Tuning an antibody against a CGGC domain-containing protein

The target is a CGGC domain-containing protein, possibly just one domain of it. The binder is an antibody Fv, made of a heavy and a light variable domain.

Target sequence: MPKVLIIACGSYADNQFGCPGDWKCLTGAVEKRGPFANYDDDVKVIGFLKCKCPGRSLIGNIKATKAKVDFDVIHISNCMAKAEPTCKNHDLEKLPAQIEEAIGVKVVVGTHDFG

Starting binder: VH: DVQLQESGPSLVKPSQTLSLTCSVTGDSITSLHWSWIRKFPGNRLEYMGYVGYDGDTVYNPSLKSRISITRDTSKNQYYLDLNSVTTEDTATYYCANNLGEYWGQGTLVTVSA VL: DIVLTQSPATLSVTPGNSVSLSCRASQSVSMALHWYQQKSHESPRLLIKYALFKASGIPSRFRGRGRGTRFRLSINSVETEDFGMYFCQQAKSDHKTFGGGTKLEIK

This is the structural model for those sequences.
């Protein structure tokens, strides 16, 4: 059972009921929708991490989480992947590889289908 | 497009230092971790170590007493120095990013008297 | 060191048939297991990263499976361009290690 850490946009997740309030990032994992359908087994979401702009502390916060909780893969939520405005320090084309290099786990962009 | 190219001598005498350069184009050397890997005769691959995007290094423990991996960010190059070589260090040497997505073409280094 | 044992050492196959290559780790590497192809006189080519995920540009006939200590690389309908060496690599520890390889050759 792959252990999943979800990373979400802090600006959206800090709203009154999350972004957009339907929690597809979590139900997608439970119901194996979108990117989660590619796993052979059901997944276990072990954590939910918020990223704040400009994003400089994200890798450090992931390291701190990994020191406390074991996980196999990171999923970047759709709200973070499609954030407007996007954080200036987040290049979504390069960010997954940067996290993979620093942390040593796979990063998947997306938690459900994009529309 | 990220491209890597190894350069250095093809022949080194025993007890000398093997020194190789990897030139990186298409991205800054400060964006990734950069590794050296070698392939011995008989198709055995050995990971030698890396220099990180932050300048820190990690070495294969069996090589730690004789290996140094350094970089020059102004030239966008990183380097391998392997001290006190023997004929058992004869191999094809590759530079690559640490995730293994980009590789140089490899350079054969023969250690012979 | 984390030891990776690949089997079989050599696999002879007729193009069009499917094959499965095995990699076993001496201790758990979680999902931090990569597969490389290396043809004669070429650099290694990343096929599968983190056990399951195809690298950019890799054909759909390649599939990785497994986690922990047991991993497999499948090639459905082998093509003539697929013959060569296949290596697994663990990246769980800072001291990364390779398996001894499987040679895929024409039957």
């Amino acid at each position: 059972m792959p252990k999943v850490l979800i990373i979400a946009c802090g600006s959206y997740a800090d709203n009154q009921f999350g972004c957009p309030g339907d929690w597809k990032c979590l139900t997608g994992a439970v119901e194996k929708r979108g990117p989660f359908a590619n796993y052979d087994d059901d997944v276990k979401v072990i954590g939910f991490l918020k990223c704040k702009c400009p994003g400089r502390s994200l890798i450090g916060n992931i390291k701190a989480t990994k020191a406390k909780v074991d996980f196999d893969v990171i999923h970047i939520s759709n709200c973070m992947a499609k954030a407007e405005p996007t954080c200036k320090n987040h290049d979504l084309e390069k960010l997954p590889a940067q996290i993979e290099e620093a942390i040593g786990v796979k990063v998947v962009v997306g938690t459900h289908d994009f529309g | 497009d990220v491209q890597l190219q190894e350069s250095g001598p093809s022949l080194v005498k025993p007890s000398q230092t093997l020194s190789l350069t990897c030139s990186v184009t298409g991205d800054s050397i400060t964006s990734l971790h950069w590794s050296w890997i070698r392939k011995f005769p008989g198709n055995r691959l050995e990971y030698m170590g890396y220099v990180g995007y932050d300048g820190d290094t990690v070495y294969n423990p069996s090589l730690k007493s004789r290996i140094s991996i350094t970089r020059d960010t102004s030239k966008n190059q990183y380097y391998l120095d392997l001290n006190s070589v023997t004929t058992e260090d004869t191999a094809t040497y590759y530079c690559a990013n640490n995730l293994g997505e980009y590789w140089g073409q490899g350079t054969l280094v023969t250690v012979s008297a | 060191d984390i030891v990776l044992t690949q089997s079989p050492a050599t696999l002879s196959v007729t193009p069009g048939n499917s094959v499965s290559l095995s990699c076993r780790a001496s201790q758990s590497v979680s999902m931090a297991l990569h597969w490389y192809q290396q043809k004669s006189h070429e650099s290694p080519r990343l096929l599968i990263k983190y056990a399951l995920f195809k690298a950019s540009g890799i054909p759909s006939r390649f599939r990785g499976r497994g986690r922990g200590t047991r991993f497999r690389l499948s090639i459905n309908s082998v093509e003539t361009e697929d013959f060569g060496m296949y290596f697994c690599q663990q990246a769980k520890s800072d001291h990364k290690t390779f398996g001894g390889g499987t040679k895929l050759e024409i039957k």

The site of interest spans a helical stretch (K94, A97, Q98, E100, E101), strand residues (K3, V73, V108) and loop residues (Y39, D40, D70, D72, G104, V105, K106). Target residues carry no prefix, while binder residues take H: or L: for the heavy or light chain, numbered sequentially along each chain. All structures and binding outcomes here are computed predictions, with nothing measured at the bench.

Each design makes one or more swaps in the running best and is compared with it. At first the running best is the starting binder, which has no reliable placement on the target.

H:H33→Y, in CDR-H1, likely gives a poorer binder than the running best. A phenol replaces the smaller imidazole, but neither version settles on the target, so there are no contacts to explain the difference. The swap is dropped.

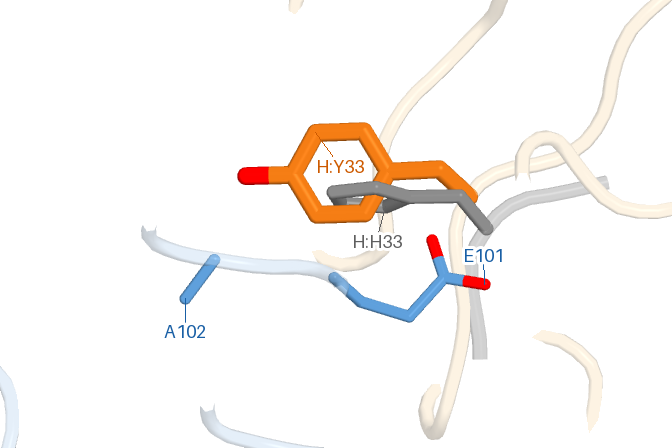
H:H33→Y near target E101 and A102, with the old side chain in gray, the new one in orange and target residues in blue. Each close-up shows one of several predicted models, with close polar atoms joined by dashes; the text counts only contacts that most of the models share.

With H:L99→F/L:M31→I/L:Y50→G, predicted affinity is diminished. This design enlarges a CDR-H3 side chain, puts a branched one in CDR-L1 and strips a ring from CDR-L2. The placement stays uncertain, and the blame cannot be divided among the swaps. None is kept.

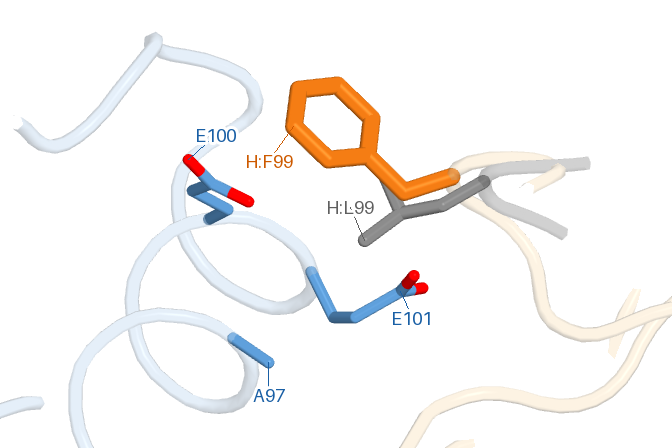
H:L99→F with target A97, E100 and E101.

For H:D27→I/H:N98→V/H:L99→I, the computed outcome is negative for binding. All three put branched hydrocarbon side chains into CDR-H1 or CDR-H3, two at the expense of polar groups. The binder still finds no dependable position, leaving the loss unexplained, and the design is set aside.

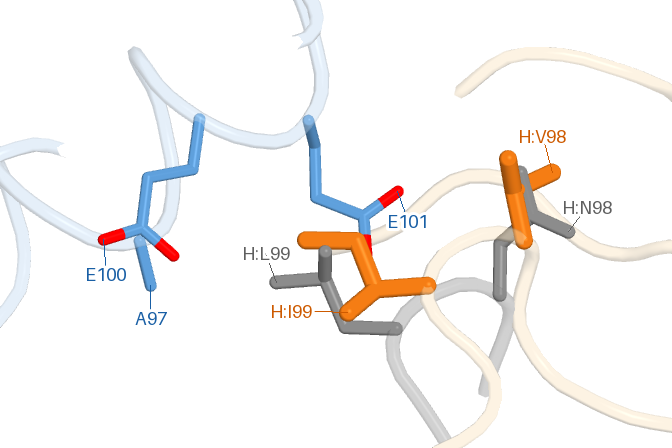
H:L99→I and H:N98→V with target A97, E100 and E101.

What L:Y50→K is predicted to do is reduce binding. A flexible, positive side chain replaces an aromatic one in CDR-L2, with no trustworthy contacts before or after. The starting binder remains the running best.

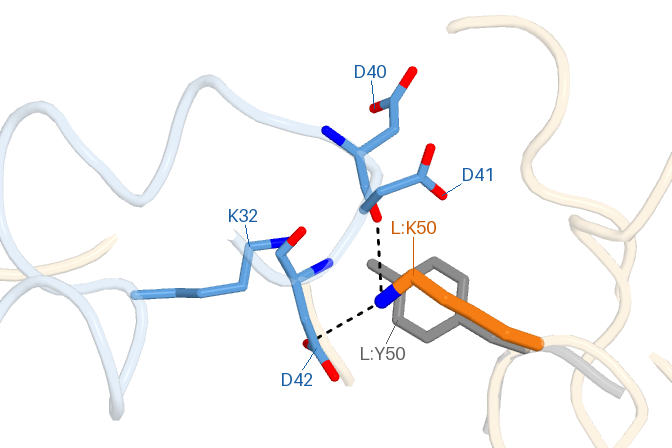
L:Y50→K with target K32, D40, D41 and D42, the old binder laid onto the new pose.

H:L32→H comes out as a predicted gain for binding. The binder now takes up a definite position, with the new CDR-H1 histidine lying against target E101 and hydrogen bonding to it. Leucine has no side-chain donor to offer a carboxylate, so this bond plausibly helps anchor the loop on the helix. This design becomes the running best.

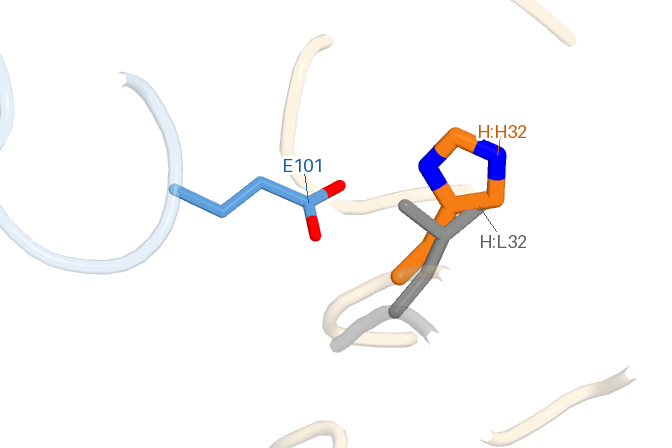
H:L32→H with target E101.

H:H33→Y, made on this new background, likely gives a far poorer binder. In the running best, H:H33 rests against E101 and makes a backbone hydrogen bond to it. With tyrosine, the whole complex becomes uncertain. Tyrosine has the same backbone, so the trouble is probably the fit of its larger ring. Histidine stays.

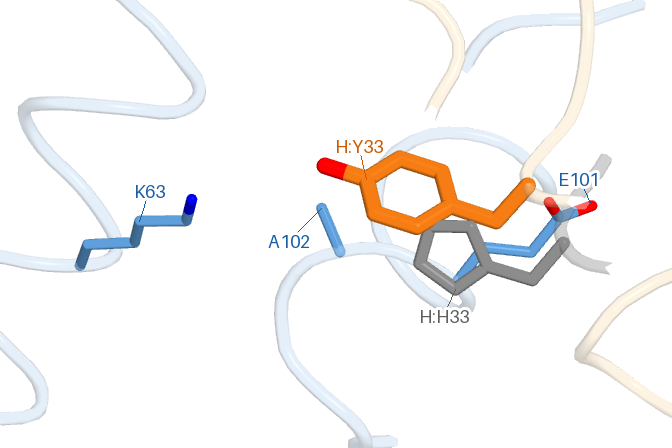
H:H33→Y with target K63, E101 and A102.

With H:N98→F/L:L52→I/L:D94→Q, predicted affinity improves. In CDR-H3, the asparagine had no lasting contact with the target, whereas phenylalanine leans against E101. In CDR-L2, isoleucine touches Y39 as leucine did, and CDR-L3 position L:94 makes no consistent contact in either form. The added surface at H:F98 is a tempting explanation, but no design isolates it. All three swaps pass into the running best.

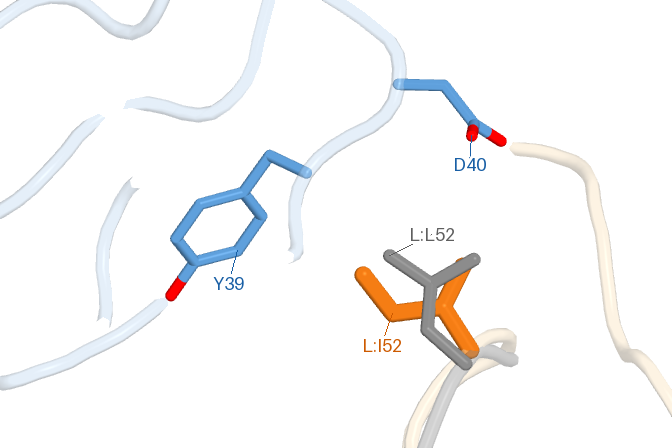
L:L52→I with target Y39 and D40.

For H:F98→W/L:I52→L/L:F53→L, the computed outcome is strongly negative. Beforehand, H:F98 meets E101, L:I52 meets Y39, and L:F53 lies across Y39, K106 and V108. Afterward, no placement is reliable. Leucine at L:52 has already been compatible with a docked binder, so suspicion falls more on the bulkier tryptophan or the lost ring at L:53. The design is discarded.

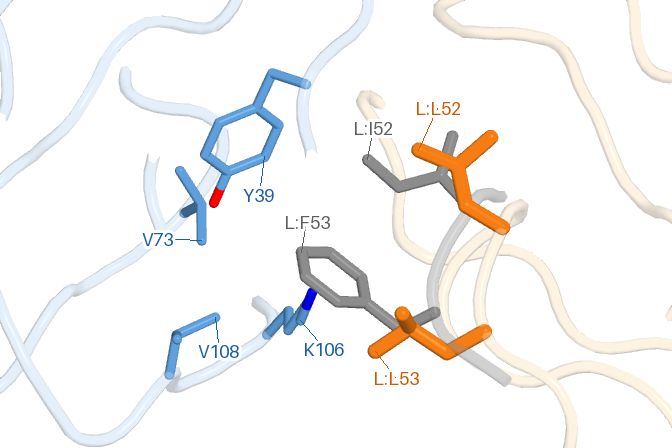
L:F53→L and L:I52→L with target Y39, V73, K106 and V108.

The expected effect of L:M31→D is to reduce binding sharply. This CDR-L1 methionine rests against target D72, and with aspartate the binder loses its defined position. Putting one carboxylate beside another, while removing a long neutral side chain, is a likely cause. Methionine is retained.

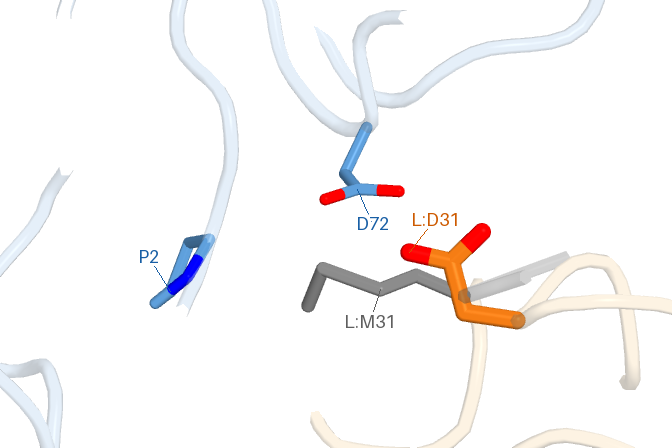
L:M31→D with target P2 and D72.

H:F98→E/H:L99→Y/L:I52→T amounts to a large predicted loss. In the running best, H:L99 sits against A97, E100 and E101, alongside H:F98, while L:I52 touches Y39. The variant cannot be placed with confidence. Glutamate may be repelled by E101, tyrosine may crowd the helix, and threonine offers Y39 less nonpolar surface, but these effects cannot be separated. None of the swaps is kept.

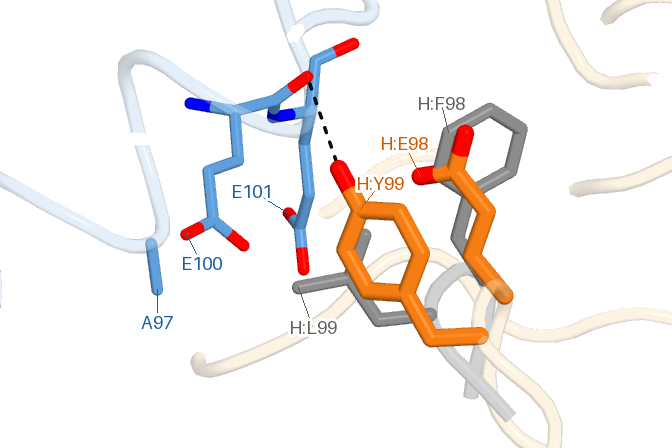
H:L99→Y and H:F98→E with target A97, E100 and E101.

L:K49→G/L:Y50→M/L:F53→G likely gives a much poorer binder. The framework residue L:K49 sits close to the like charge of target K106, so removing it might seem helpful. However, the design also removes the ring of L:Y50, which covers G104, V105 and K106, and that of L:F53. The docked arrangement is lost, perhaps because so much contact surface goes at once. The running best stands.

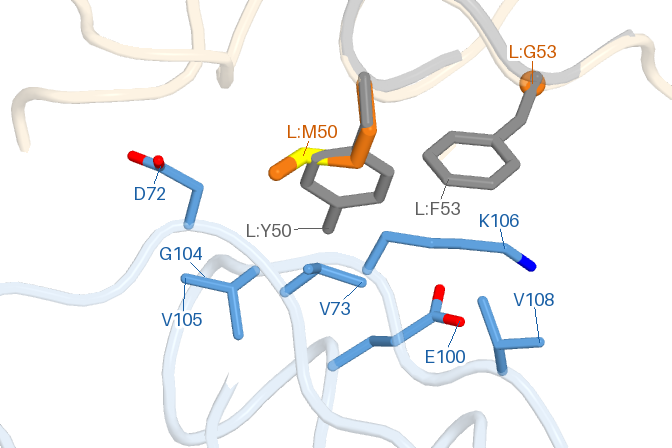
L:Y50→M and L:F53→G with target D72, V73, E100, G104, V105, K106 and V108, the variant laid onto the earlier design's pose.

With H:S31→D, predicted affinity improves. The CDR-H1 serine only grazes K94 and E101. Aspartate lies against K94, forms a salt bridge with it and makes a backbone hydrogen bond to Q98, while elsewhere L:K49 gains a salt bridge with E100. Here the added acid faces a lysine, which probably explains why it helps where aspartate beside D72 did not. This design becomes the running best.

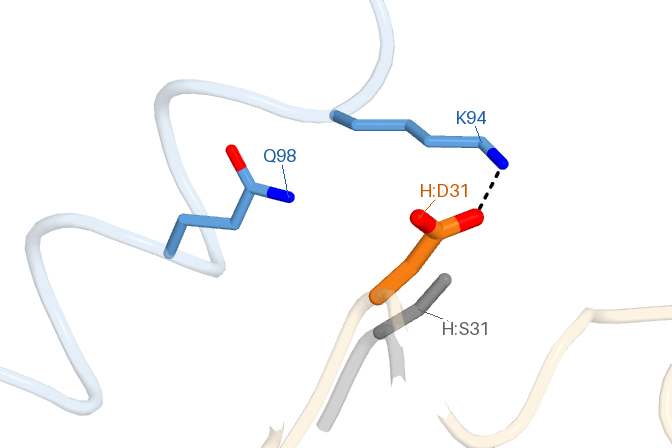
H:S31→D with target K94 and Q98.

For H:H33→Y, now alongside H:D31, the computed outcome is negative. Tyrosine keeps both the contact with E101 and the backbone hydrogen bond. The damage appears nearby: H:D27 and H:D31 lose their salt bridges with K94, and H:D31 no longer rests against it. The larger ring may shift how CDR-H1 sits on the helix, a reminder to look beyond the swapped residue. Histidine is kept, having been favored on three backgrounds.

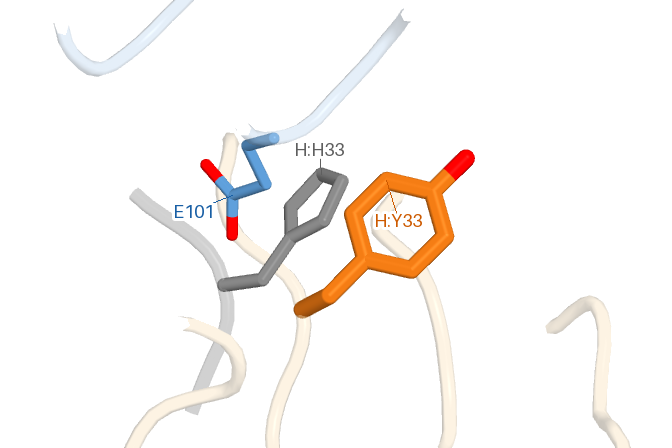
H:H33→Y with target E101.

What L:M31→H is predicted to do is reduce binding. Histidine keeps the contact with D72 and adds a hydrogen bond to it. Elsewhere, L:K49 comes to rest against K106 and L:Y50 gains a hydrogen bond to E100. These contacts do not readily explain the loss, and they show that extra hydrogen bonds need not make a better design. Methionine stays.

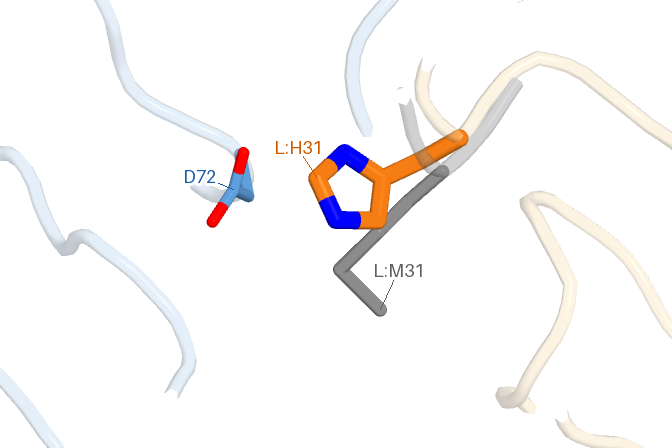
L:M31→H with target D72.

H:S28→D is, by prediction, a non-event for binding. Neither serine nor aspartate at this CDR-H1 position keeps hold of the target. Unlike H:D31, this acid has no target partner, which probably accounts for its lack of effect. The swap is not carried forward.

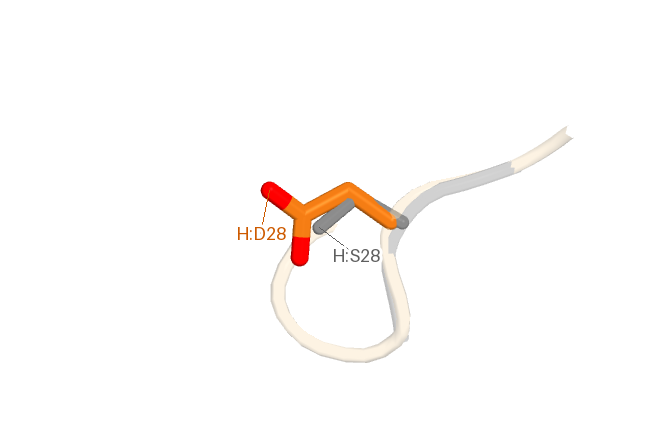
H:S28→D, with no target residue close enough to be drawn.

L:A32→K is likely on par with the running best. The CDR-L1 alanine just brushes G104, while lysine hydrogen bonds to the backbone of that residue, and L:Y50 gains a hydrogen bond to E100. The cost of ordering a flexible side chain and stripping away its water may cancel the benefit. The running best is unchanged.

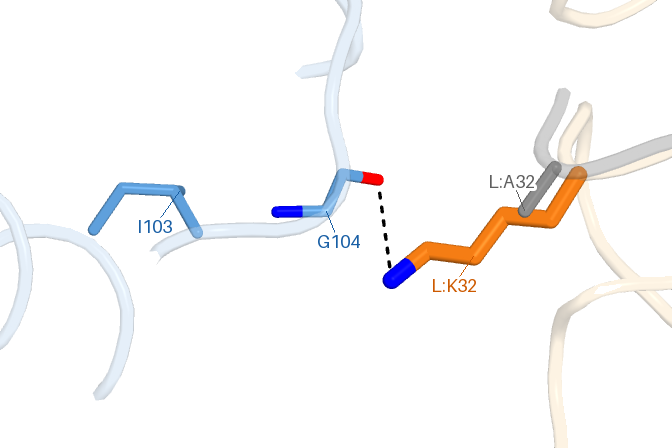
L:A32→K with target I103 and G104.

With L:Y50→R, predicted affinity is greatly diminished. Tyrosine lies over G104, V105 and K106, and with arginine the binder has no reliable placement. A broad ring probably suits this loop better than a flexible cation, which could also be repelled by K106. That reading fits the earlier loss with lysine and the poorer designs containing glycine or methionine here. Tyrosine stays.

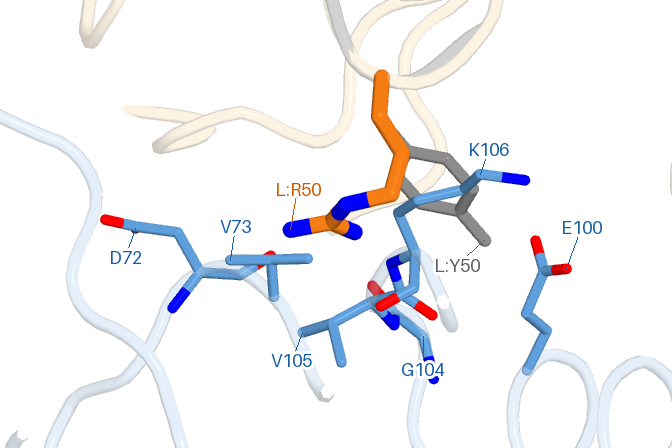
L:Y50→R with target D72, V73, E100, G104, V105 and K106, the variant laid onto the earlier design's pose.

The best design overall carries H:S31→D/H:L32→H/H:N98→F/L:L52→I/L:D94→Q. It is predicted to bind far better than the starting binder, although its modelled interface is only moderately confident.

Final binder: VH: DVQLQESGPSLVKPSQTLSLTCSVTGDSITDHHWSWIRKFPGNRLEYMGYVGYDGDTVYNPSLKSRISITRDTSKNQYYLDLNSVTTEDTATYYCANFLGEYWGQGTLVTVSA VL: DIVLTQSPATLSVTPGNSVSLSCRASQSVSMALHWYQQKSHESPRLLIKYAIFKASGIPSRFRGRGRGTRFRLSINSVETEDFGMYFCQQAKSQHKTFGGGTKLEIK

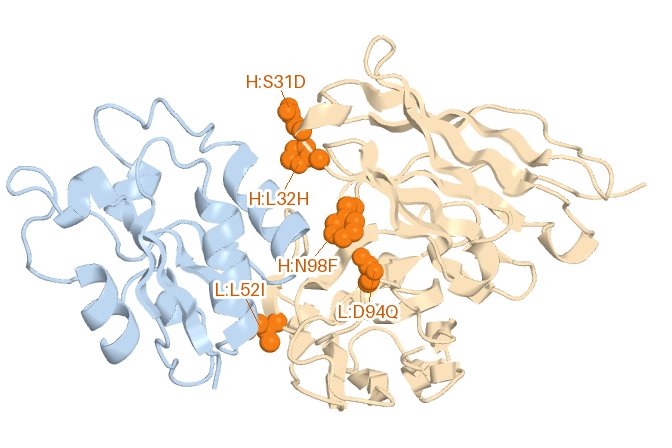
The whole final complex, with the target in pale blue, the binder in pale orange and the side chains that differ from the start as orange spheres.

On the target's helix, the predictions favor a heavy chain that complements both K94 and E101. K94 pairs with acids at H:27 and H:31. E101 is met by histidines at H:32 and H:33, the first offering a hydrogen bond that leucine cannot, and the second consistently preferred to tyrosine. H:F98 and H:L99 add nonpolar cover along the helix, though neither is tested alone. The histidine at H:32 and the aspartate at H:31 are the clearest gains, since each is made in isolation.

Across the neighboring loops and strands, the predictions favor neutral contact surface from the light chain: tyrosine at L:50 over G104 to K106 and methionine at L:31 against D72, with less direct support for isoleucine at L:52 and phenylalanine at L:53 around Y39. The framework supplies positive charge, pairing L:K49 with E100, L:R63 with D40, and L:R67 with D70 and D72. The arginines are untested, and L:K49 and L:R67 also sit near the like charges of K106 and K3, respectively.

The predictions argue against tyrosine at H:33, aspartate or histidine at L:31, and a positive side chain at L:50, and they suggest caution in removing the CDR-L2 rings. They favor charges placed opposite a partner and show no reward for simply adding a charge or a hydrogen bond.